# Nanobody mutations against TusB

Our target is the sulfur relay protein TusB from Photobacterium.

Target sequence: MLHMIFSSPFQNRALQQCMAQLLPGDEILLLQDGVVAATAPGQLESVLTQGVAVYALDTDLLARGLAGRVVSEVEVIDHNRFVELTVCHPNCMKWA

Starting nanobody, numbered sequentially along the chain rather than by an antibody scheme: QVQLQESGGGLVQAGGSLRLSCAASERLSSSYRVGWFRQAPGREREFLAQITWFNGRAYYAESVKDRTTISRDNAKNTVYLEMNNLNADDTGIYFCAAKRGPRRTAESYYDYWGQGTQVTVSS

A model of the two together, with the target as the first chain:
Amino acid sequence: MLHMIFSSPFQNRALQQCMAQLLPGDEILLLQDGVVAATAPGQLESVLTQGVAVYALDTDLLARGLAGRVVSEVEVIDHNRFVELTVCHPNCMKWA
Amino acid sequence: QVQLQESGGGLVQAGGSLRLSCAASERLSSSYRVGWFRQAPGREREFLAQITWFNGRAYYAESVKDRTTISRDNAKNTVYLEMNNLNADDTGIYFCAAKRGPRRTAESYYDYWGQGTQVTVSS
Repeated sequence: MLHMIFSSPFQNRALQQCMAQLLPGDEILLLQDGVVAATAPGQLESVLTQGVAVYALDTDLLARGLAGRVVSEVEVIDHNRFVELTVCHPNCMKWA
Repeated sequence: QVQLQESGGGLVQAGGSLRLSCAASERLSSSYRVGWFRQAPGREREFLAQITWFNGRAYYAESVKDRTTISRDNAKNTVYLEMNNLNADDTGIYFCAAKRGPRRTAESYYDYWGQGTQVTVSS
């Protein structure tokens, strides 16, 4: 399943709730204000150490001035890669 | 689908510098990382440096980081490798390679490879 996180981890607990419900093969996609988590390695440590793939959309990072702060473990993606991810997963869940 | 072409190899004197270019056949997206590797005769391919296309952040092998610079030019769709203070151990074939995903340095993670360019360091 692809979990789409739309809100900052400093705004609410959406990301934390998502990480508590991950199953094998699940992946995390950070969108809109959710891309703030890509600059805060402590917020993602538990899932990154488990080898869970974490993605962040390039346009959302750029709109927030966060491009230079993205941690190396997060994959920055463009719209083409975003479409690929949504095709590869049978289901997507939104967290806001 | 990404094709890579290295250039700038040749004969260099010891103590000199090399400056290599890697041109990509198409505009690289934010998802790409581009690395440089080298292979000395009879040895395994060695990671040198990697650049993240999105923000230009570089990562270097410890053995070369004090004399090596990787950079990119978005307008030219090109990655550069500059290495100073060359010695005979720097002789080999230099390869440009591209991958998507997080930072990984092992050659098995790279999906697209150039043909390589020969660098020979003479005394």

Every structure and every verdict on binding here comes from computation, not from experiment.

## The aromatic contact and CDR3

We begin with F54→Y/R100→Y. The binder's F54 rests against target D58, L61, L62, A67 and V76, while its R100 forms a salt bridge with target E84, close to the target's like-charged R81. The pair is predicted to be deleterious, so the starting sequence remains the parent sequence. No reliable binding position emerges. A hydroxyl may suit that greasy patch poorly, and the salt bridge needs a positive charge, but we cannot separate the two effects.

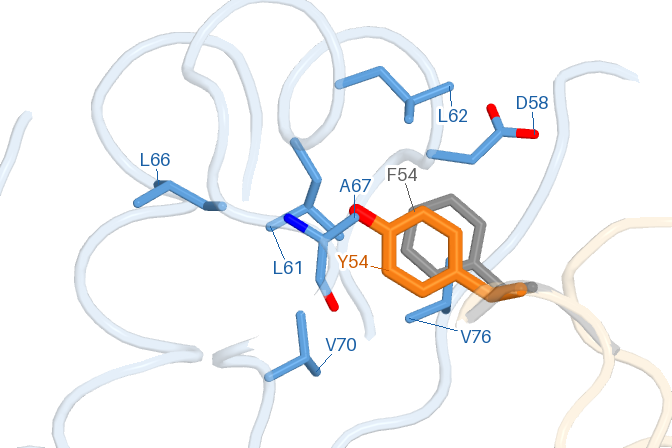
F54→Y overlaid on the parent's pose near target L61, L62, A67 and V76, with the old side chain gray, the new one orange and target residues blue. Dashes in these pictures mark polar contacts in a single prediction; some don't hold up in repeat predictions, and the text doesn't count them.

Now take K99→Y/T105→V, at two CDR3 positions with no lasting target contact. This design comes out far ahead in the prediction and becomes the parent sequence. Neither new residue engages the target, yet binder S31 gains packing and a hydrogen bond with target E75, plus a backbone-to-backbone bond with target V76. Perhaps the mutations settle the loops, though the contacts do not show how.

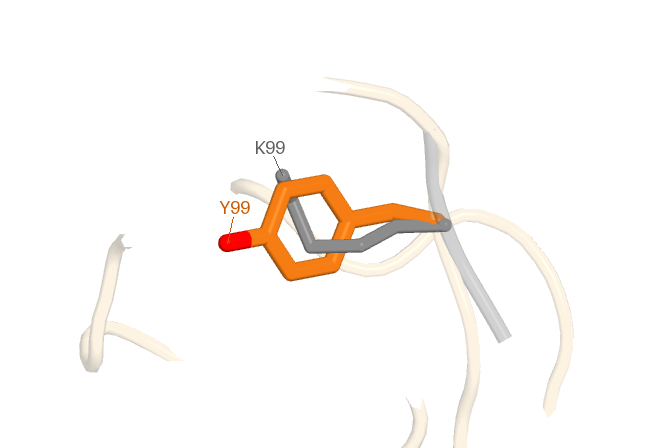
K99→Y, with no target residue near enough to draw.

In F54→P/Y59→V, we replace the binder's ring on the hydrophobic patch and a tyrosine that leans on target S72. The result is a large predicted loss, and we discard both mutations. The model cannot place this binder with confidence. Both replacements offer less packing surface, and proline may also distort CDR2.

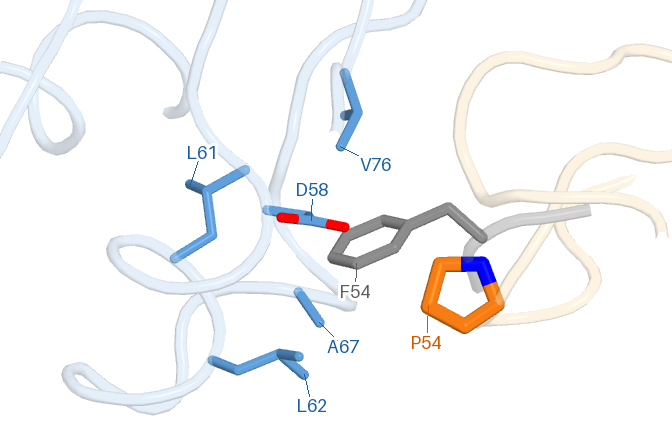
F54→P overlaid on the parent's pose beside target L61, L62, A67 and V76.

## Around the target's E75–I77 strand

Consider S31→N alone. The binder's serine packs against and hydrogen-bonds to target E75, and bonds to the backbone of target V76 through both its side chain and its main chain. The mutation is predicted to be strongly deleterious, so serine stays. Asparagine keeps the E75 contacts and the main-chain bond, and even reaches target I77, but the side-chain bond to V76 disappears. Binder R100 also loses its salt bridge. Serine's short hydroxyl probably fits here in a way that a longer amide cannot.

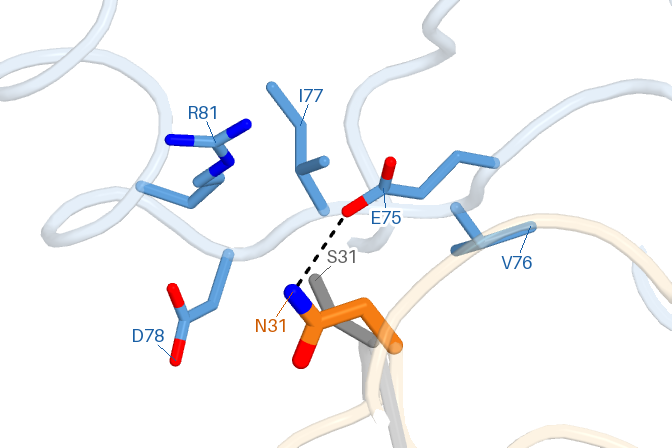
S31→N beside target E75, V76 and I77.

S31→T/R33→G changes that same serine along with binder R33, which hydrogen-bonds to the backbone of target S72. It falls far behind in the prediction and is set aside. No dependable pose appears. Threonine keeps a hydroxyl, but its methyl may crowd the strand, and glycine cannot replace arginine's reach.

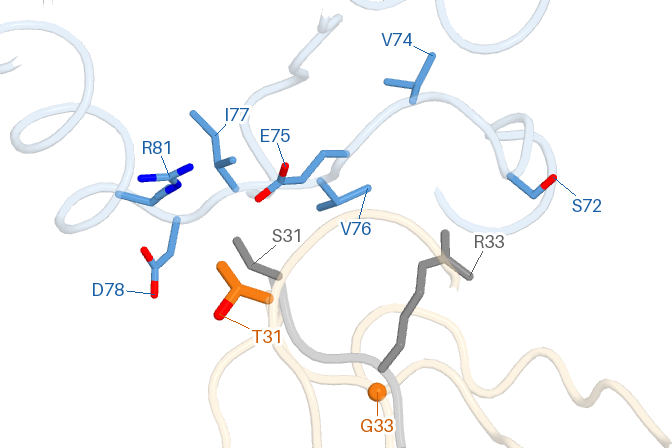
S31→T/R33→G near target S72, E75 and V76.

With S31→G/R100→N, we alter the binder's contact with the strand and its salt bridge to target E84. The predicted loss is large, and the parent sequence stands. The binding position is uncertain, plausibly because a hydroxyl and a positive charge vanish together.

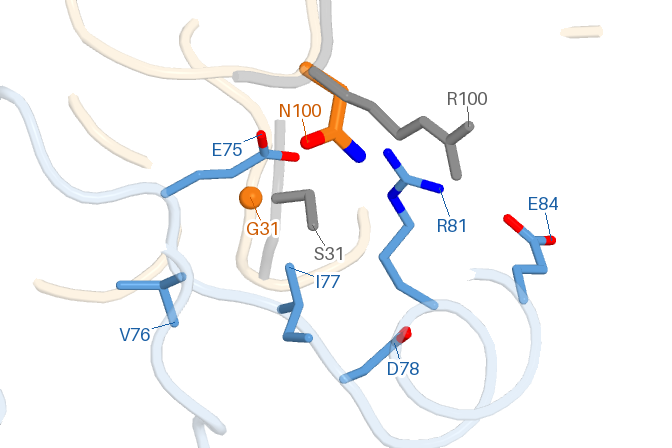
S31→G/R100→N near target E75, V76, R81 and E84.

## CDR1 and CDR2 near D58 and S72

S30→T/F54→I changes two binder residues that touch target D58: the serine that hydrogen-bonds to it and the phenylalanine on the adjoining patch. This design is predicted to be strongly deleterious and is dropped. We get no trustworthy complex. Each replacement preserves the general chemistry but branches near the backbone, so shape may matter at one or both positions.

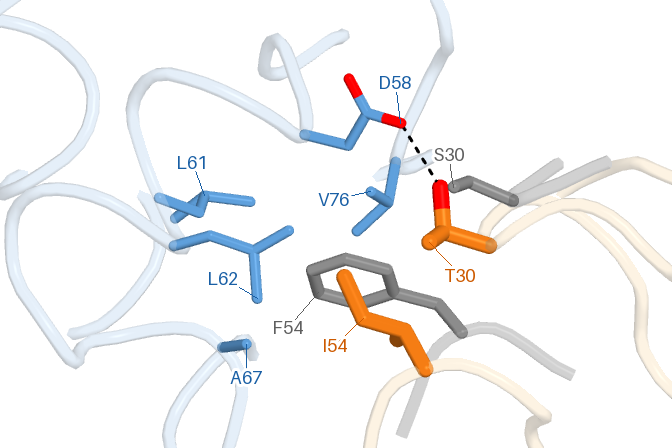
S30→T/F54→I near target D58, L61, L62 and V76.

What about R33→T by itself, at the binder arginine that bonds to the backbone of target S72? It comes out far behind in the prediction, and we keep arginine. Threonine makes no lasting target contact, and binder S31 stops packing against target E75. Like glycine earlier, threonine is probably too short to span the gap.

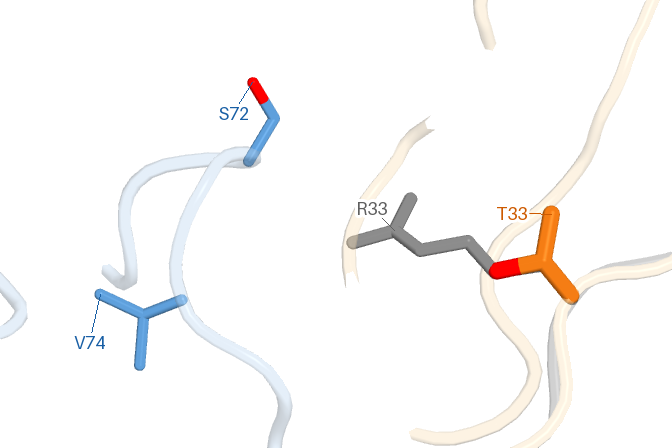
R33→T near target S72 and V74.

T52→S trims a methyl from a CDR2 residue that has no stable contact with the target. This is a predicted gain, and it enters the parent sequence. The new serine also makes no stable contact, while binder S31 loses its contacts with target E75 and its main-chain bond to target V76. The contacts do not explain this improvement.

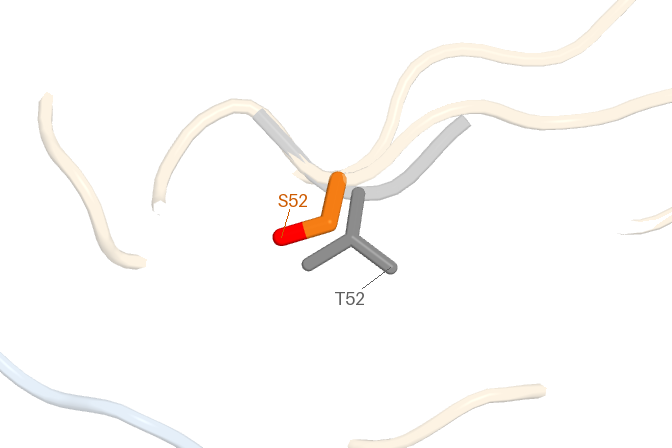
T52→S, with no target residue within drawing distance.

## CDR3 and CDR1 along the acidic residues

In G101→R/P102→R, the binder's glycine only grazes target E75, and its proline sits against target E73. The pair is predicted to be strongly deleterious, so neither is kept. The model finds no convincing placement. Arginines might complement those glutamates, but glycine and proline often shape a turn, and losing that shape could outweigh any attraction.

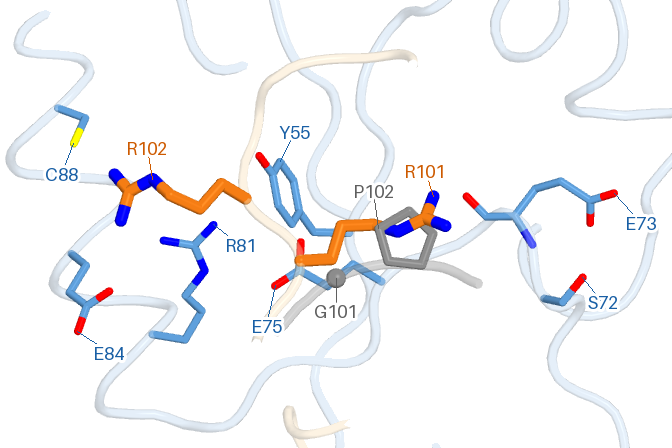
G101→R/P102→R overlaid on the parent's pose near target E73 and E75.

S29→P/G101→P changes two light contacts, binder S29 with target D78 and binder G101 with target E75. We see a large predicted loss and retain the parent sequence. The pose is unresolved. Proline restricts the backbone and removes its hydrogen-bond donor, which either loop may tolerate poorly.

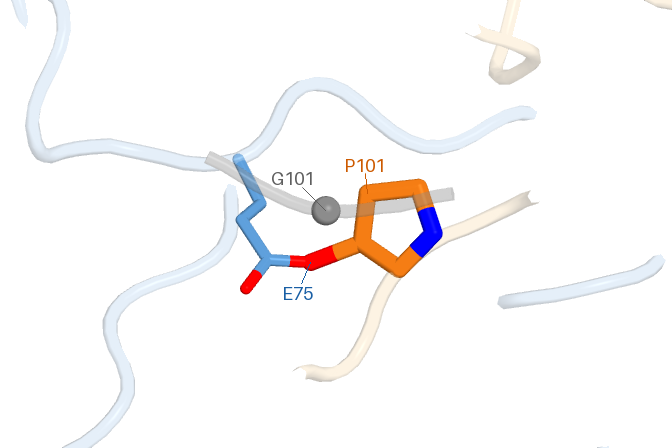
G101→P near target E75.

Next comes S29→T/A106→G. The binder's serine just brushes target D78, and its alanine has no persistent target contact. This design is predicted to be beneficial, and both mutations carry forward. T29 still only brushes D78, and G106 makes no steady contact. However, binder S30 now packs against target V76, and binder S31 recovers its contacts with target E75. CDR1 may be seated better, though we cannot credit either mutation alone.

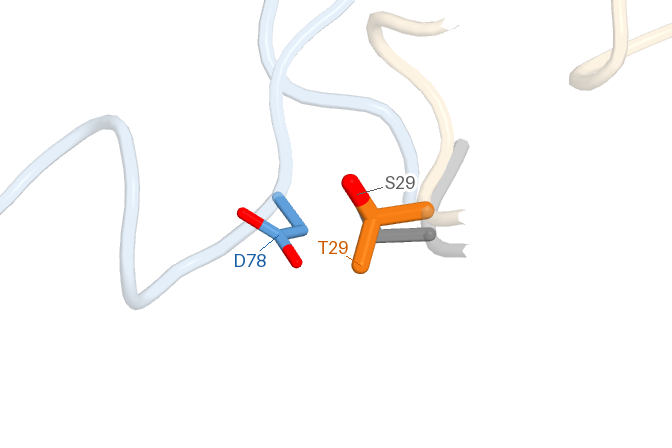
S29→T beside target D78.

S31→R/R57→N replaces the binder's strand-binding serine and a CDR2 arginine that by now only skims target G68. It lands far behind in the prediction and goes no further. No credible pose results. Although target E75 offers an opposite charge, arginine is probably too bulky for position 31; the share due to N57 is unknown.

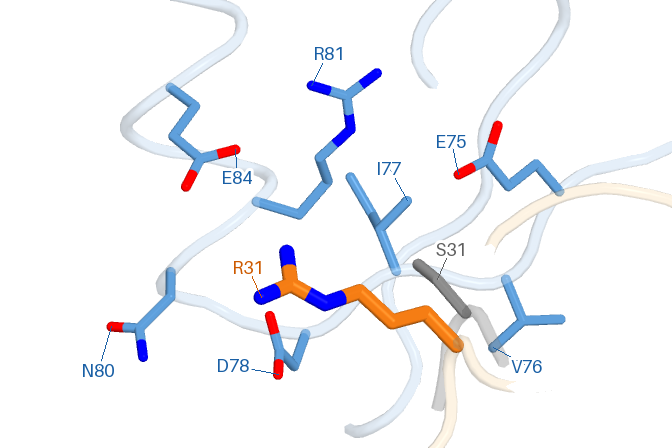
S31→R near target E75, V76 and D78.

For G101→N/R103→E, recall that binder G101 lightly touches target E75. Binder R103 packs against target S72 and shares a backbone hydrogen bond with it. The predicted loss is large, and we keep neither mutation. The complex cannot be modelled confidently. Glutamate may be repelled by target E73 and E75, while asparagine may crowd the turn.

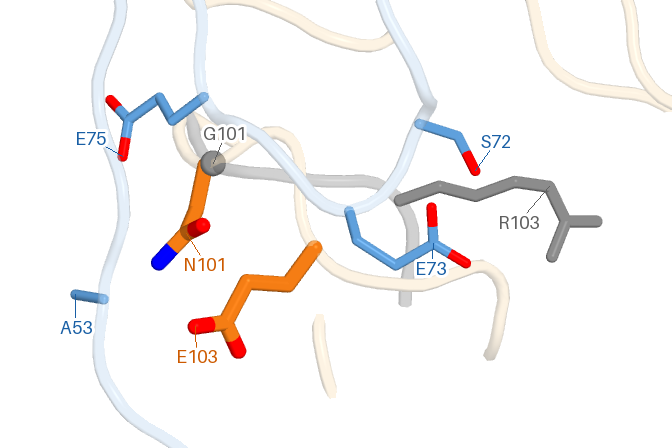
G101→N/R103→E overlaid on the parent's pose near target S72, E73 and E75.

T29→N/G101→R revisits the binder's faint contacts with target D78 and E75. It is predicted to be strongly deleterious, leaving the parent sequence unchanged. There is no reliable pose to inspect. Every design replacing G101 has fallen behind, which suggests a need for glycine's size or flexibility, although each also carries another mutation.

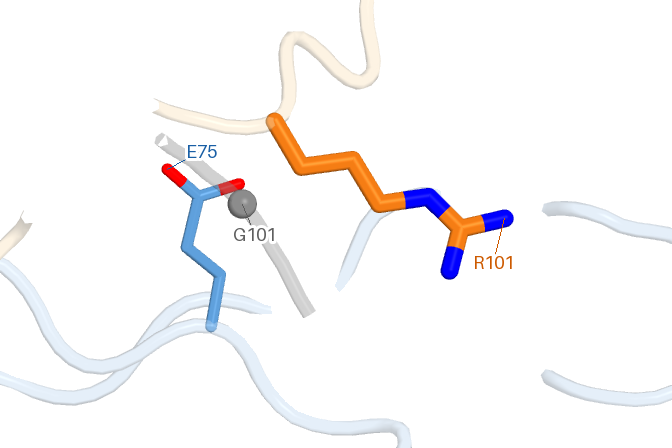
G101→R near target E75.

S30→R/S31→I replaces both neighbouring serines in the binder's CDR1. S30 bonds to target D58 and packs against it and V76, while S31 holds target E75 and V76. This design trails far behind in the prediction and is not adopted. Its placement is uncertain. Two bulky side chains probably cannot reproduce the close hydrogen bonds of two small hydroxyls.

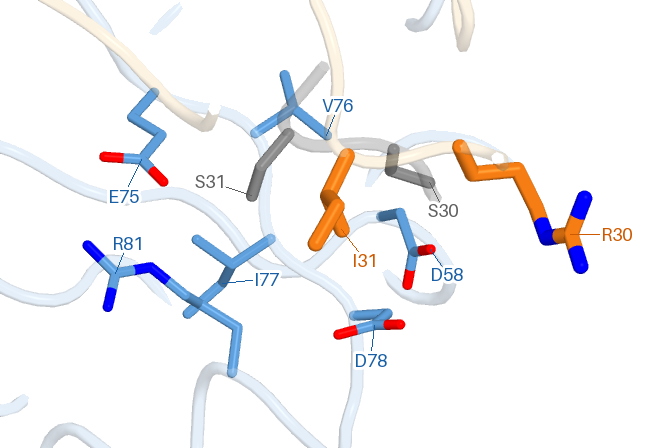
S30→R/S31→I overlaid on the parent's pose near target D58, E75 and V76.

## The interface as a whole

The best design carries S29→T/T52→S/K99→Y/T105→V/A106→G. It comes out far ahead of the start in the prediction, with a confidently modelled interface.

Its sequence: QVQLQESGGGLVQAGGSLRLSCAASERLTSSYRVGWFRQAPGREREFLAQISWFNGRAYYAESVKDRTTISRDNAKNTVYLEMNNLNADDTGIYFCAAYRGPRRVGESYYDYWGQGTQVTVSS

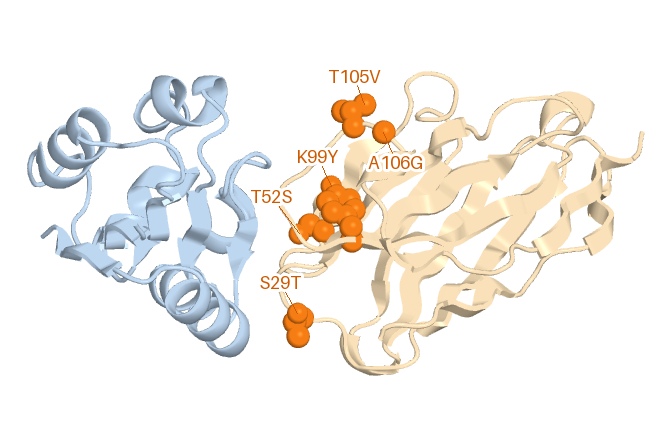
The whole final complex, with the target pale blue, the binder pale orange and side chains that differ from the start shown as orange spheres.

So what does TusB want? The predictions favor small hydroxyl side chains at binder positions 30 and 31, bonding to target D58, E75 and V76. They favor phenylalanine at binder position 54, covering target L61, L62, A67 and V76, with binder N55 bonding to the backbone of A67. In CDR3, they favor keeping R100 opposite target E84, G101 in the loop, P102 against target E73 and V74, and R103 against target S72. Binder R33 also seems worth keeping, although it is not among the best design's steady contacts.

Among these positions, only 31 and 33 are tested by single mutations, so the other preferences are less certain. The predictions argue against bulk at position 31, shortening R33, new prolines in the contact loops, and adding arginines simply because the target is acidic. Every predicted gain comes from residues with little or no target contact, so the favored approach is to preserve the contacting side chains and adjust the residues around them.